# A minibinder at the tryptophan site of a TfoX C-terminal domain

A tryptophan, its broad indole ring available for nonpolar contact, was the landmark of this site on the TfoX C-terminal domain-containing protein from Methanimicrococcus. Its partner was a 90-residue minibinder. All structures here were computed, and every effect on binding was a prediction drawn from them, not a measurement.

Target sequence: MGCCKKKIQNQNAERKQNTESKQNALSAEIEKLEDMPNIGKVVAEKLREVGIETPDQLRAAGSREALLRLRERDSGACLSMLCGLEGAICGVRWHDLPEETKAELKFFHKNLE

Starting binder: GKVEITLPGNPYKFYMTEKELKKLLKDQGIDVKPENVELVMLDFDKDRDMFYVSVVEKDVEGAFKEVRVKRKSKKGKKIKKIYIKLLKQQ

This is the structural model for those sequences.
């Protein structure tokens, strides 16, 4: 299970009720694929080539679907890339992923034949 | 033969010899037989100033065996040498 989904849903309980803020979200300008953990320039470019251009798009696609798209263009997509993508989605370095998550990613990747 | 090694965030695949793998496992105290290793992943976390070595075993269910090593330690200096040597492959 994705470790980050539960925390995101708790924030929905404080929905915005009035939207007219004078300060625009400069945070949108700093949220690029390269700003995510585990994602460097080369991986970010590869993601853009397969239609995953923003962190929100990566979060929506999920690590497994993202890897499958990358694999269609480059057969070198590997387990370490899958782990990095999941960590990026969860907002952590991949080695901080729960052990159960790492095991599930390993199982998924092993069955890509 | 050669054993595959990857650096997360770097899409290039690297290789080390079985002799180099045996030394890495011994030096880092990783309890895995060299013949049972499918993949090694090396990572550096600059925020924690630590190396991570993760070993994927053949035909073993569950997660990876992993050690976390301070960069400036004796074990960390050995990992740094491996890191540099791998980068010379490409």
């Amino acid at each position: 299970m994705g470790c980050c989904k539960k925390k995101i849903q708790n924030q929905n309980a404080e929905r915005k009720q009035n939207t007219e803020s004078k300060q625009n979200a400069l945070s949108a300008e700093i949220e690029k694929l390269e700003d995510m953990p585990n994602i460097g320039k080369v991986v970010a470019e590869k993601l853009r080539e397969v239609g995953i251009e923003t962190p929100d798009q990566l979060r929506a696609a999920g690590s497994r679907e993202a890897l499958l798209r990358l694999r269609e263009r480059d057969s070198g997509a590997c387990l370490s890339m899958l782990c990095g993508l999941e960590g990026a989605i969860c907002g952590v370095r991949w080695h901080d992923l729960p052990e159960e998550t790492k095991a599930e990613l390993k199982f998924f990747h092993k069955n890509l034949e | 033969g050669k054993v595959e090694i990857t650096l997360p965030g770097n899409p290039y695949k690297f290789y080390m010899t079985e002799k180099e793998l045996k030394k890495l496992l011994k030096d880092q105290g990783i309890d895995v037989k060299p013949e049972n290793v499918e993949l090694v992943m090396l990572d550096f976390d600059k925020d924690r100033d630590m190396f991570y070595v993760s070993v994927v075993e053949k035909d073993v269910e569950g997660a990876f065996k992993e050690v976390r090593v301070k960069r400036k330690s004796k074990k960390g200096k050995k990992i740094k040498k491996i890191y540099i040597k791998l980068l010379k492959q490409q």

The binder's Pro8, Met41, Asp43 and Phe64 initially gathered around that tryptophan, Trp94. Each variant introduced one or more swaps into the current lead, the best binder up to that point.

## The first strand and its loop

The swap P8G removed the proline ring that lay against target Trp94. Binding was evaluated in the model, and the swap helped. Gly8 made no lasting contact, but binder Asp45 and Arg68 gained salt bridges to target Arg93 and Asp96, respectively. A more flexible loop may have let the binder settle differently. This variant became the current lead.

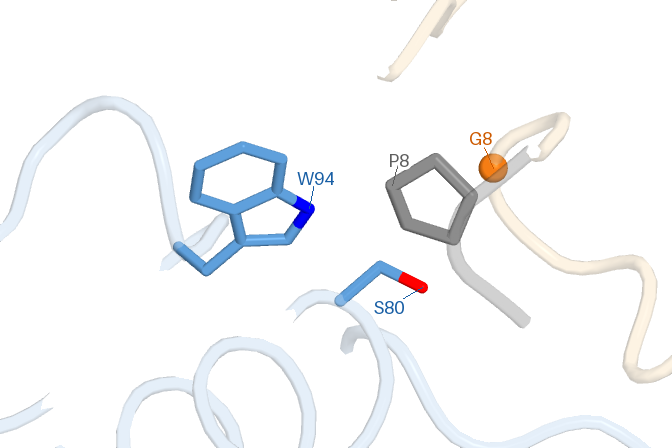
P8G near target Ser80 and Trp94, with the old side chain gray, the new one orange and target residues blue. These views use one predicted model apiece and draw its polar contacts as dashes; the description keeps to bonds found in a majority of the models.

G1V+G8P replaced two glycines, neither in steady contact with the target. According to the structural model, the pair greatly increased binding, and it was carried forward. In the new pose, Pro8 only grazed target Gly40, while binder Glu4 met target Cys78 and hydrogen-bonded to the backbone and side chain of Ser80. With proline restored, Val1 was the sole difference from the start. It made no steady contact, so its benefit was presumably indirect.

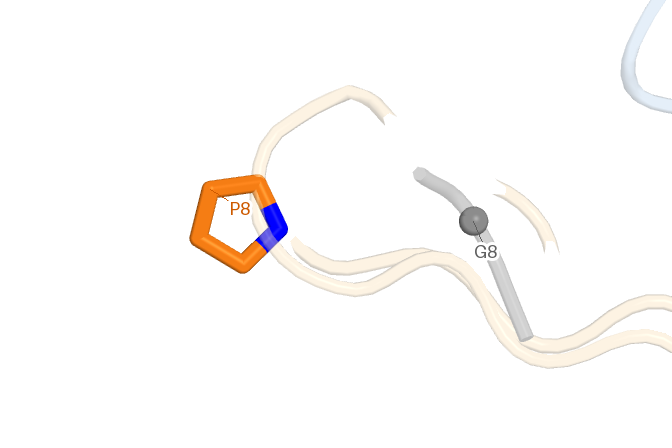
G8P, with the old binder laid onto the new pose.

E4P+E61D changed binder Glu4, which engaged target Cys78, Leu79 and Ser80, and binder Glu61, which brushed target Lys106. The combination was a large predicted loss for binding. Neither new residue held a contact, and binder Asn10 and Pro11 slipped from their partners. Proline could not supply glutamate's hydrogen bonds, a plausible cause, although the swaps were not separated.

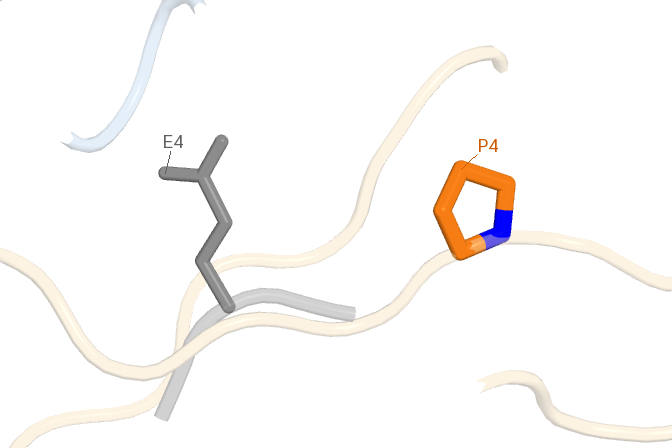
E4P, with the previous binder superimposed on the new pose.

E4N alone replaced the same Ser80-binding glutamate with a shorter, neutral amide. Judged against the current lead, it conferred greatly diminished predicted binding. Asn4 made no steady contact, and binder Asn10 and Pro11 again lost their packing. Polarity alone seemed insufficient: the position probably needed glutamate's reach, its charge or both.

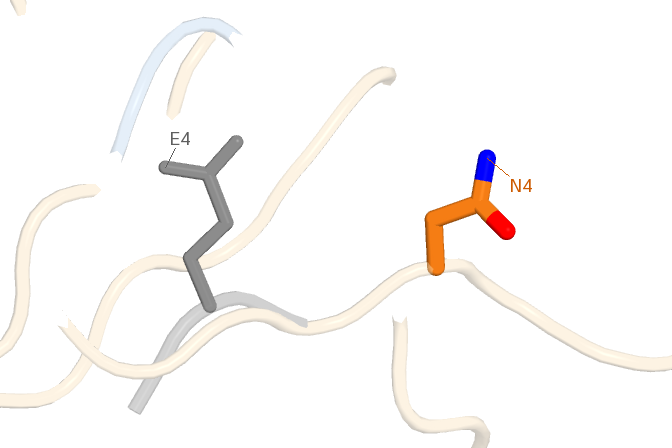
E4N, with the old binder overlaid on the new pose.

## The central patch and its flanks

K13R+E38R+F64L+E66D spanned the interface. Binder Lys13 had rested on target Gly76, and binder Glu38 had grazed target Lys110. Binder Phe64 had nestled among target Leu79, Cys83, Trp94, Lys102 and Lys106, while binder Glu66 linked target His95 and Lys102. Upon these swaps, the complex was predicted to form far less readily. Both arginines gained contacts, but Leu64 kept only the lysines, and Asp66 lost His95 and approached the like charge of target Glu99. Leucine probably underfilled the hydrophobic patch, though its share of the loss was not isolated.

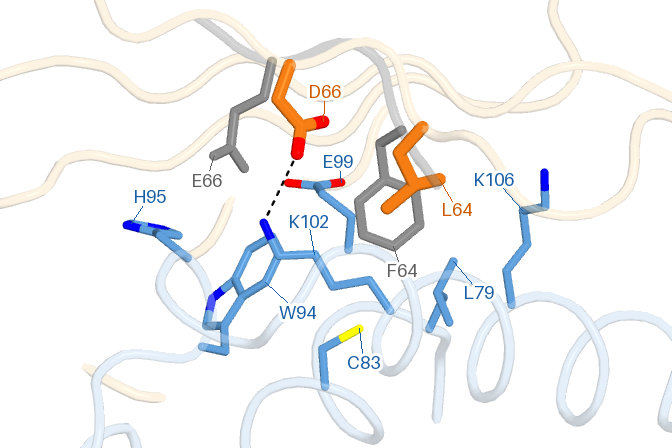
F64L+E66D among target Leu79, Cys83, Trp94, His95, Glu99, Lys102 and Lys106.

K2M replaced a first-strand lysine that had no steady target partner. When evaluated, it badly hurt modelled binding. Met2 found no partner either, and binder Glu4 lost its packing against target Ser80. So small a change in contacts did not explain so large an effect.

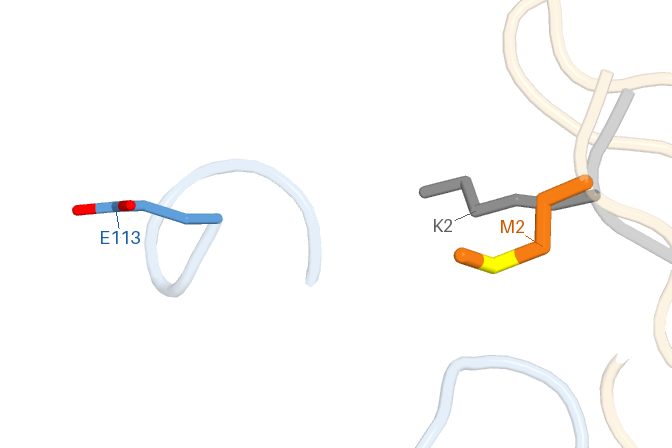
K2M, shown with target Glu113.

N10D+A63P+R68K+Y83F altered binder Asn10, which touched target Val42, and binder Ala63, which lay against target Glu99, Lys102 and Ala103. The binder's Arg68 and Tyr83 had no steady contacts. According to the structural model, the set increased binding, and it became the current lead. Asp10 hydrogen-bonded to the backbone of target Lys41, Val42 and Val43, at the start of a helix, where exposed amide groups typically welcome a carboxylate. Pro63 kept target Glu99 and Ala103 and may have stiffened its loop, while Lys68 and Phe83 stayed unengaged. No single swap could be credited.

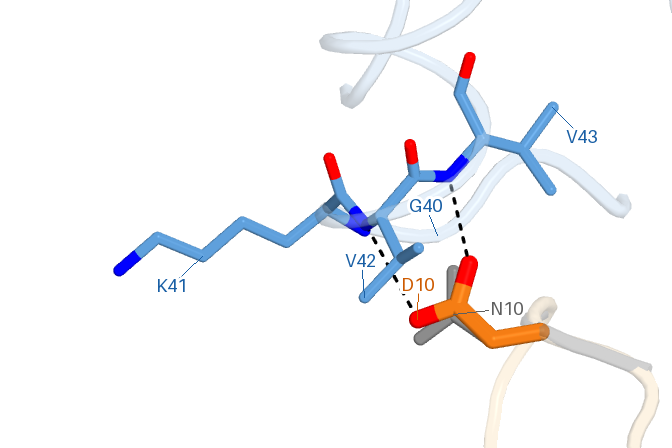
N10D beside target Gly40, Lys41, Val42 and Val43.

## Around the target's His95 and lysine-bearing helix

E66M removed the fifth-strand carboxylate that hydrogen-bonded to target His95 and formed a salt bridge with Lys102. The swap was a large loss for computed binding. Met66 still leaned on the histidine but made neither polar interaction, suggesting that a side chain of similar size was not enough.

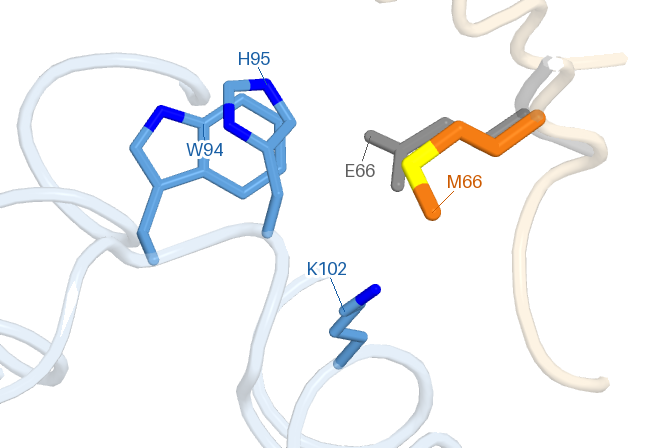
E66M with target Trp94, His95 and Lys102.

S54V changed a fourth-strand serine in glancing contact with target Trp94. Judged against the current lead, it conferred essentially no change in predicted binding and was not kept. Val54 only skimmed target Trp94 and His95, probably burying too little surface to matter.

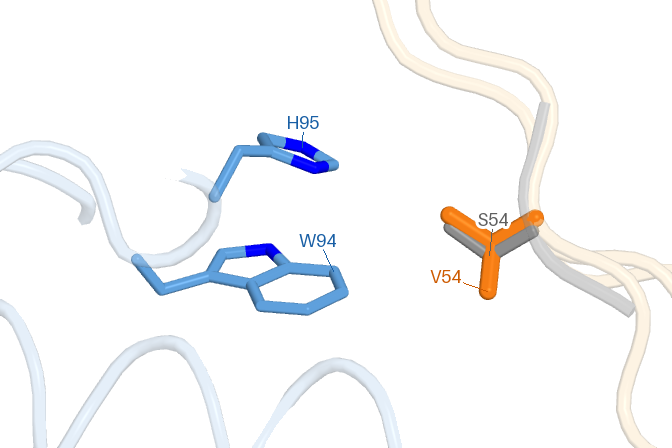
S54V next to target Trp94 and His95.

S54N+K58N+E61D+E66Y replaced three binder residues that lightly touched target Trp94, Lys110 and Lys106, respectively, along with the glutamate linking His95 and Lys102. Upon these swaps, the modelled complex formed less readily. The first three positions remained marginal, whereas Tyr66 merely brushed target Glu99 and Lys102, and binder Phe64 lost touch with that lysine. The missing carboxylate was the likeliest cause.

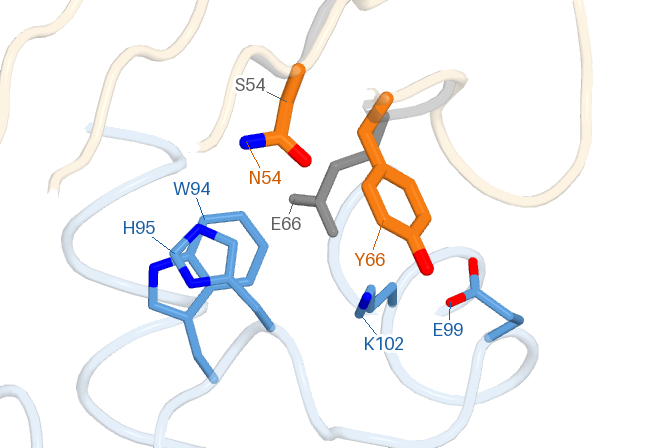
E66Y+S54N with target Trp94, His95, Glu99 and Lys102.

D45Y+V60I+F64L+E66D changed binder Asp45, salt-bridged to target Arg93, and binder Val60, whose backbone bonded to target Lys106. It also replaced the phenylalanine on the Trp94 patch and the glutamate beside His95. Binding was evaluated for the set, which was predicted to hurt it severely. Tyr45 lay against target Arg93 and His95, and Ile60 against target Phe107 and Lys110. However, Leu64 lost target Leu79 and Cys83, and Asp66 again lost His95. New peripheral packing apparently could not offset a weakened center.

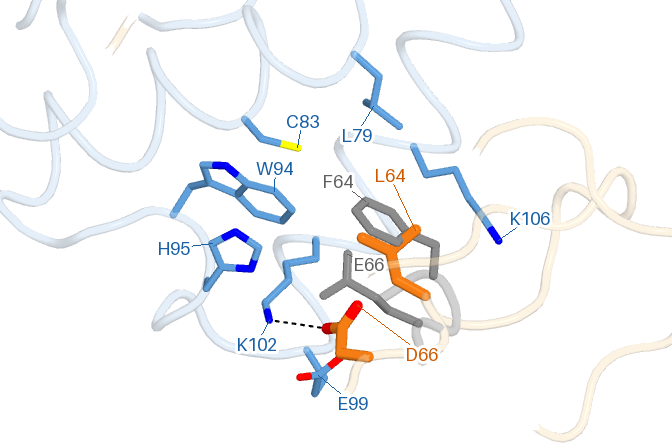
F64L+E66D with target Leu79, Cys83, Trp94, His95, Glu99, Lys102 and Lys106.

I5L+V56E+V60D+I82T exchanged two binder valines that contacted target Lys106 and two isoleucines without steady contacts. According to the structural model, it left binding about the same, and the current lead stood. Glu56 paired with target Lys110 and Asp60 with target Lys106, but binder Glu38 lost its own bridge to Lys110. Exposed salt bridges often barely repay the cost of displacing water, which may explain the even trade.

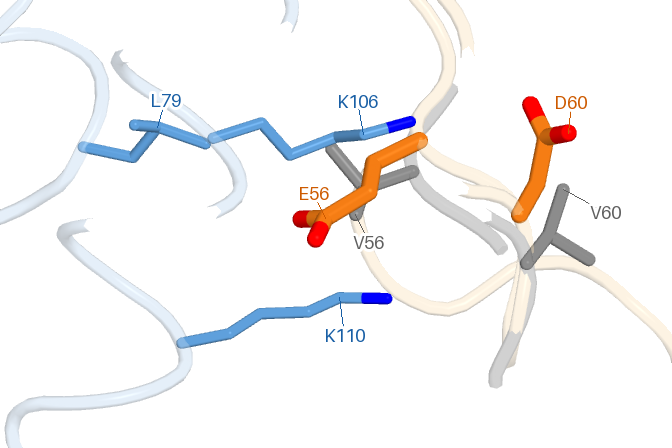
V56E+V60D with target Leu79, Lys106 and Lys110.

E66D, now alone, shortened the binder's link to target His95 and Lys102 by one methylene. It was a predicted loss for binding. Asp66 retained both partners, and binder Lys68 gained a bridge to target Asp96, so the contacts offered no explanation. The shorter arm may have reached its partners with poorer geometry.

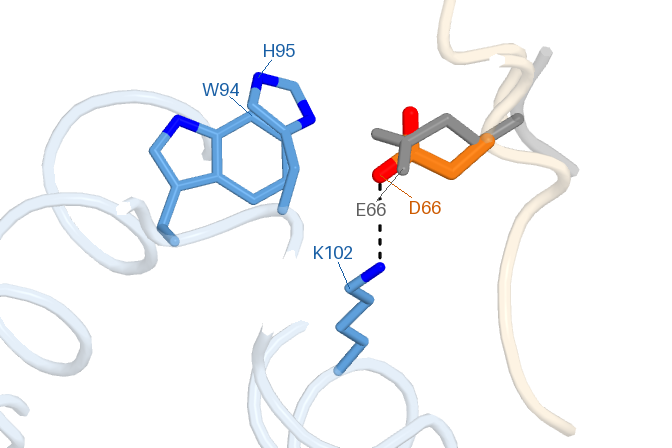
E66D beside target Trp94, His95 and Lys102.

P63A+K68R restored two starting residues, replacing the proline against target Glu99 and Ala103 and a lysine with no steady partner. Judged against the current lead, the pair conferred diminished binding in the model. Yet Ala63 added contact with target Lys102, and Arg68 bonded to the target's His95 backbone and Asp96. A looser loop, or repulsion between Arg68 and nearby Lys102, may have outweighed these additions.

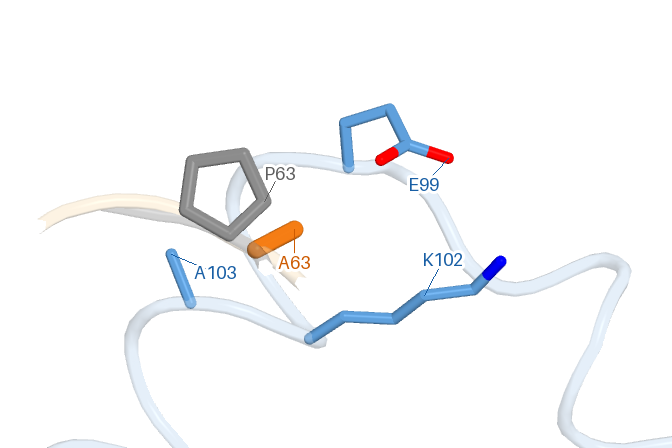
P63A with target Glu99, Lys102 and Ala103.

## Across the binder's strands

E4P+Y52F changed the binder glutamate held by target Cys78 and Ser80 and the tyrosine resting on target His95. Upon these swaps, the complex was expected to form much less readily. Phe52 kept the histidine contact, but Pro4 had no partner, and binder Gly9 and Asp10 lost hydrogen bonds to target Gly40 and Val42. As before, losing Glu4 appeared to unsettle the neighboring loop.

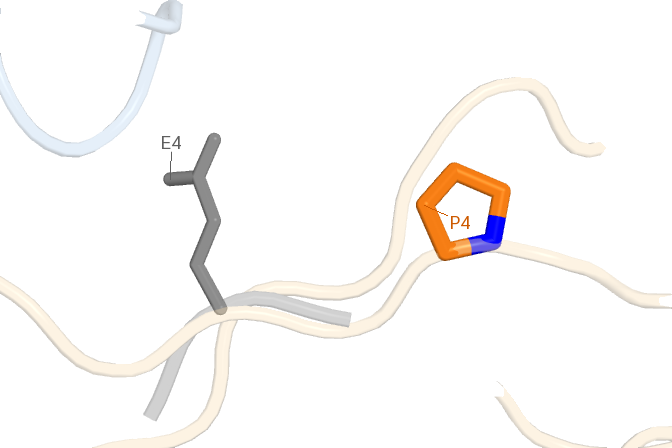
E4P, with the old binder aligned onto the new pose.

L39Y+Y52W enlarged the binder side chains lying against target Leu79 and His95, respectively. On evaluation, the pair sharply hurt predicted binding. Both contacts survived, and Tyr39 also reached target His109, but binder Glu66 lost its hold on His95. The bulkier Trp52 may have disturbed that interaction, although Tyr39 could also have contributed.

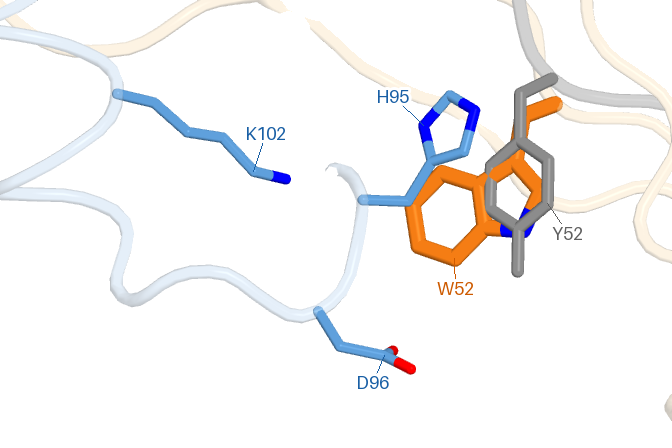
Y52W near target His95, Asp96 and Lys102.

D10N+K13L+V60D+I82T altered the binder aspartate bonded to the backbone of target Lys41 through Val43, and the lysine engaging target Ser75 and Gly76. It also changed binder Val60, beside target Lys106, and the unengaged Ile82. According to the structural model, it greatly decreased binding. Asn10 touched target Val42 and Val43 without the hydrogen bonds, Leu13 lost contact, and Asp60 gained a bridge to Lys106. Because V60D and I82T had appeared in a neutral variant, suspicion fell on D10N, K13L or both.

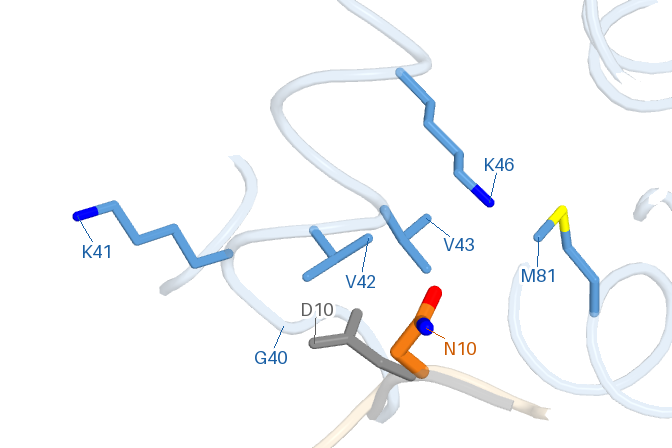
D10N with target Gly40, Lys41, Val42, Val43, Lys46 and Met81.

## The interface as a whole

The best design carried G1V+N10D+A63P+R68K+Y83F. It was predicted to bind far better than the start, and its interface was modelled with confidence.

Final binder: VKVEITLPGDPYKFYMTEKELKKLLKDQGIDVKPENVELVMLDFDKDRDMFYVSVVEKDVEGPFKEVKVKRKSKKGKKIKKIFIKLLKQQ

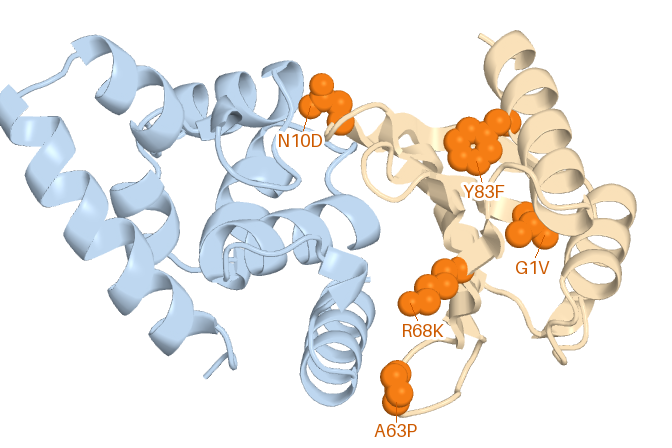
The final complex, with the target pale blue, the binder pale orange and side chains that differ from the start as orange spheres.

The predictions favored a hydrophobic center surrounded by well-placed carboxylates. At the center, the binder's aromatic Phe64 covered target Leu79, Cys83 and Trp94, accompanied by binder Leu39 and Met41. Single swaps gave the clearest support to full-length glutamates at binder position 4, facing target Ser80, and position 66, between target His95 and Lys102. Support for Phe64 came only from combined swaps, as did that for binder Asp10 at the start of the target helix, Lys13 beside the target's Ser75 backbone and a rigid Pro63. Binder Val1 and Lys2 were also preferred, for reasons their contacts did not reveal.

The predictions disfavored shortening or neutralizing the key glutamates, along with variants that shrank Phe64 or enlarged binder positions 39 and 52 together. Extra salt bridges at the rim brought no evident advantage, and added contacts counted for little when an existing anchor was lost.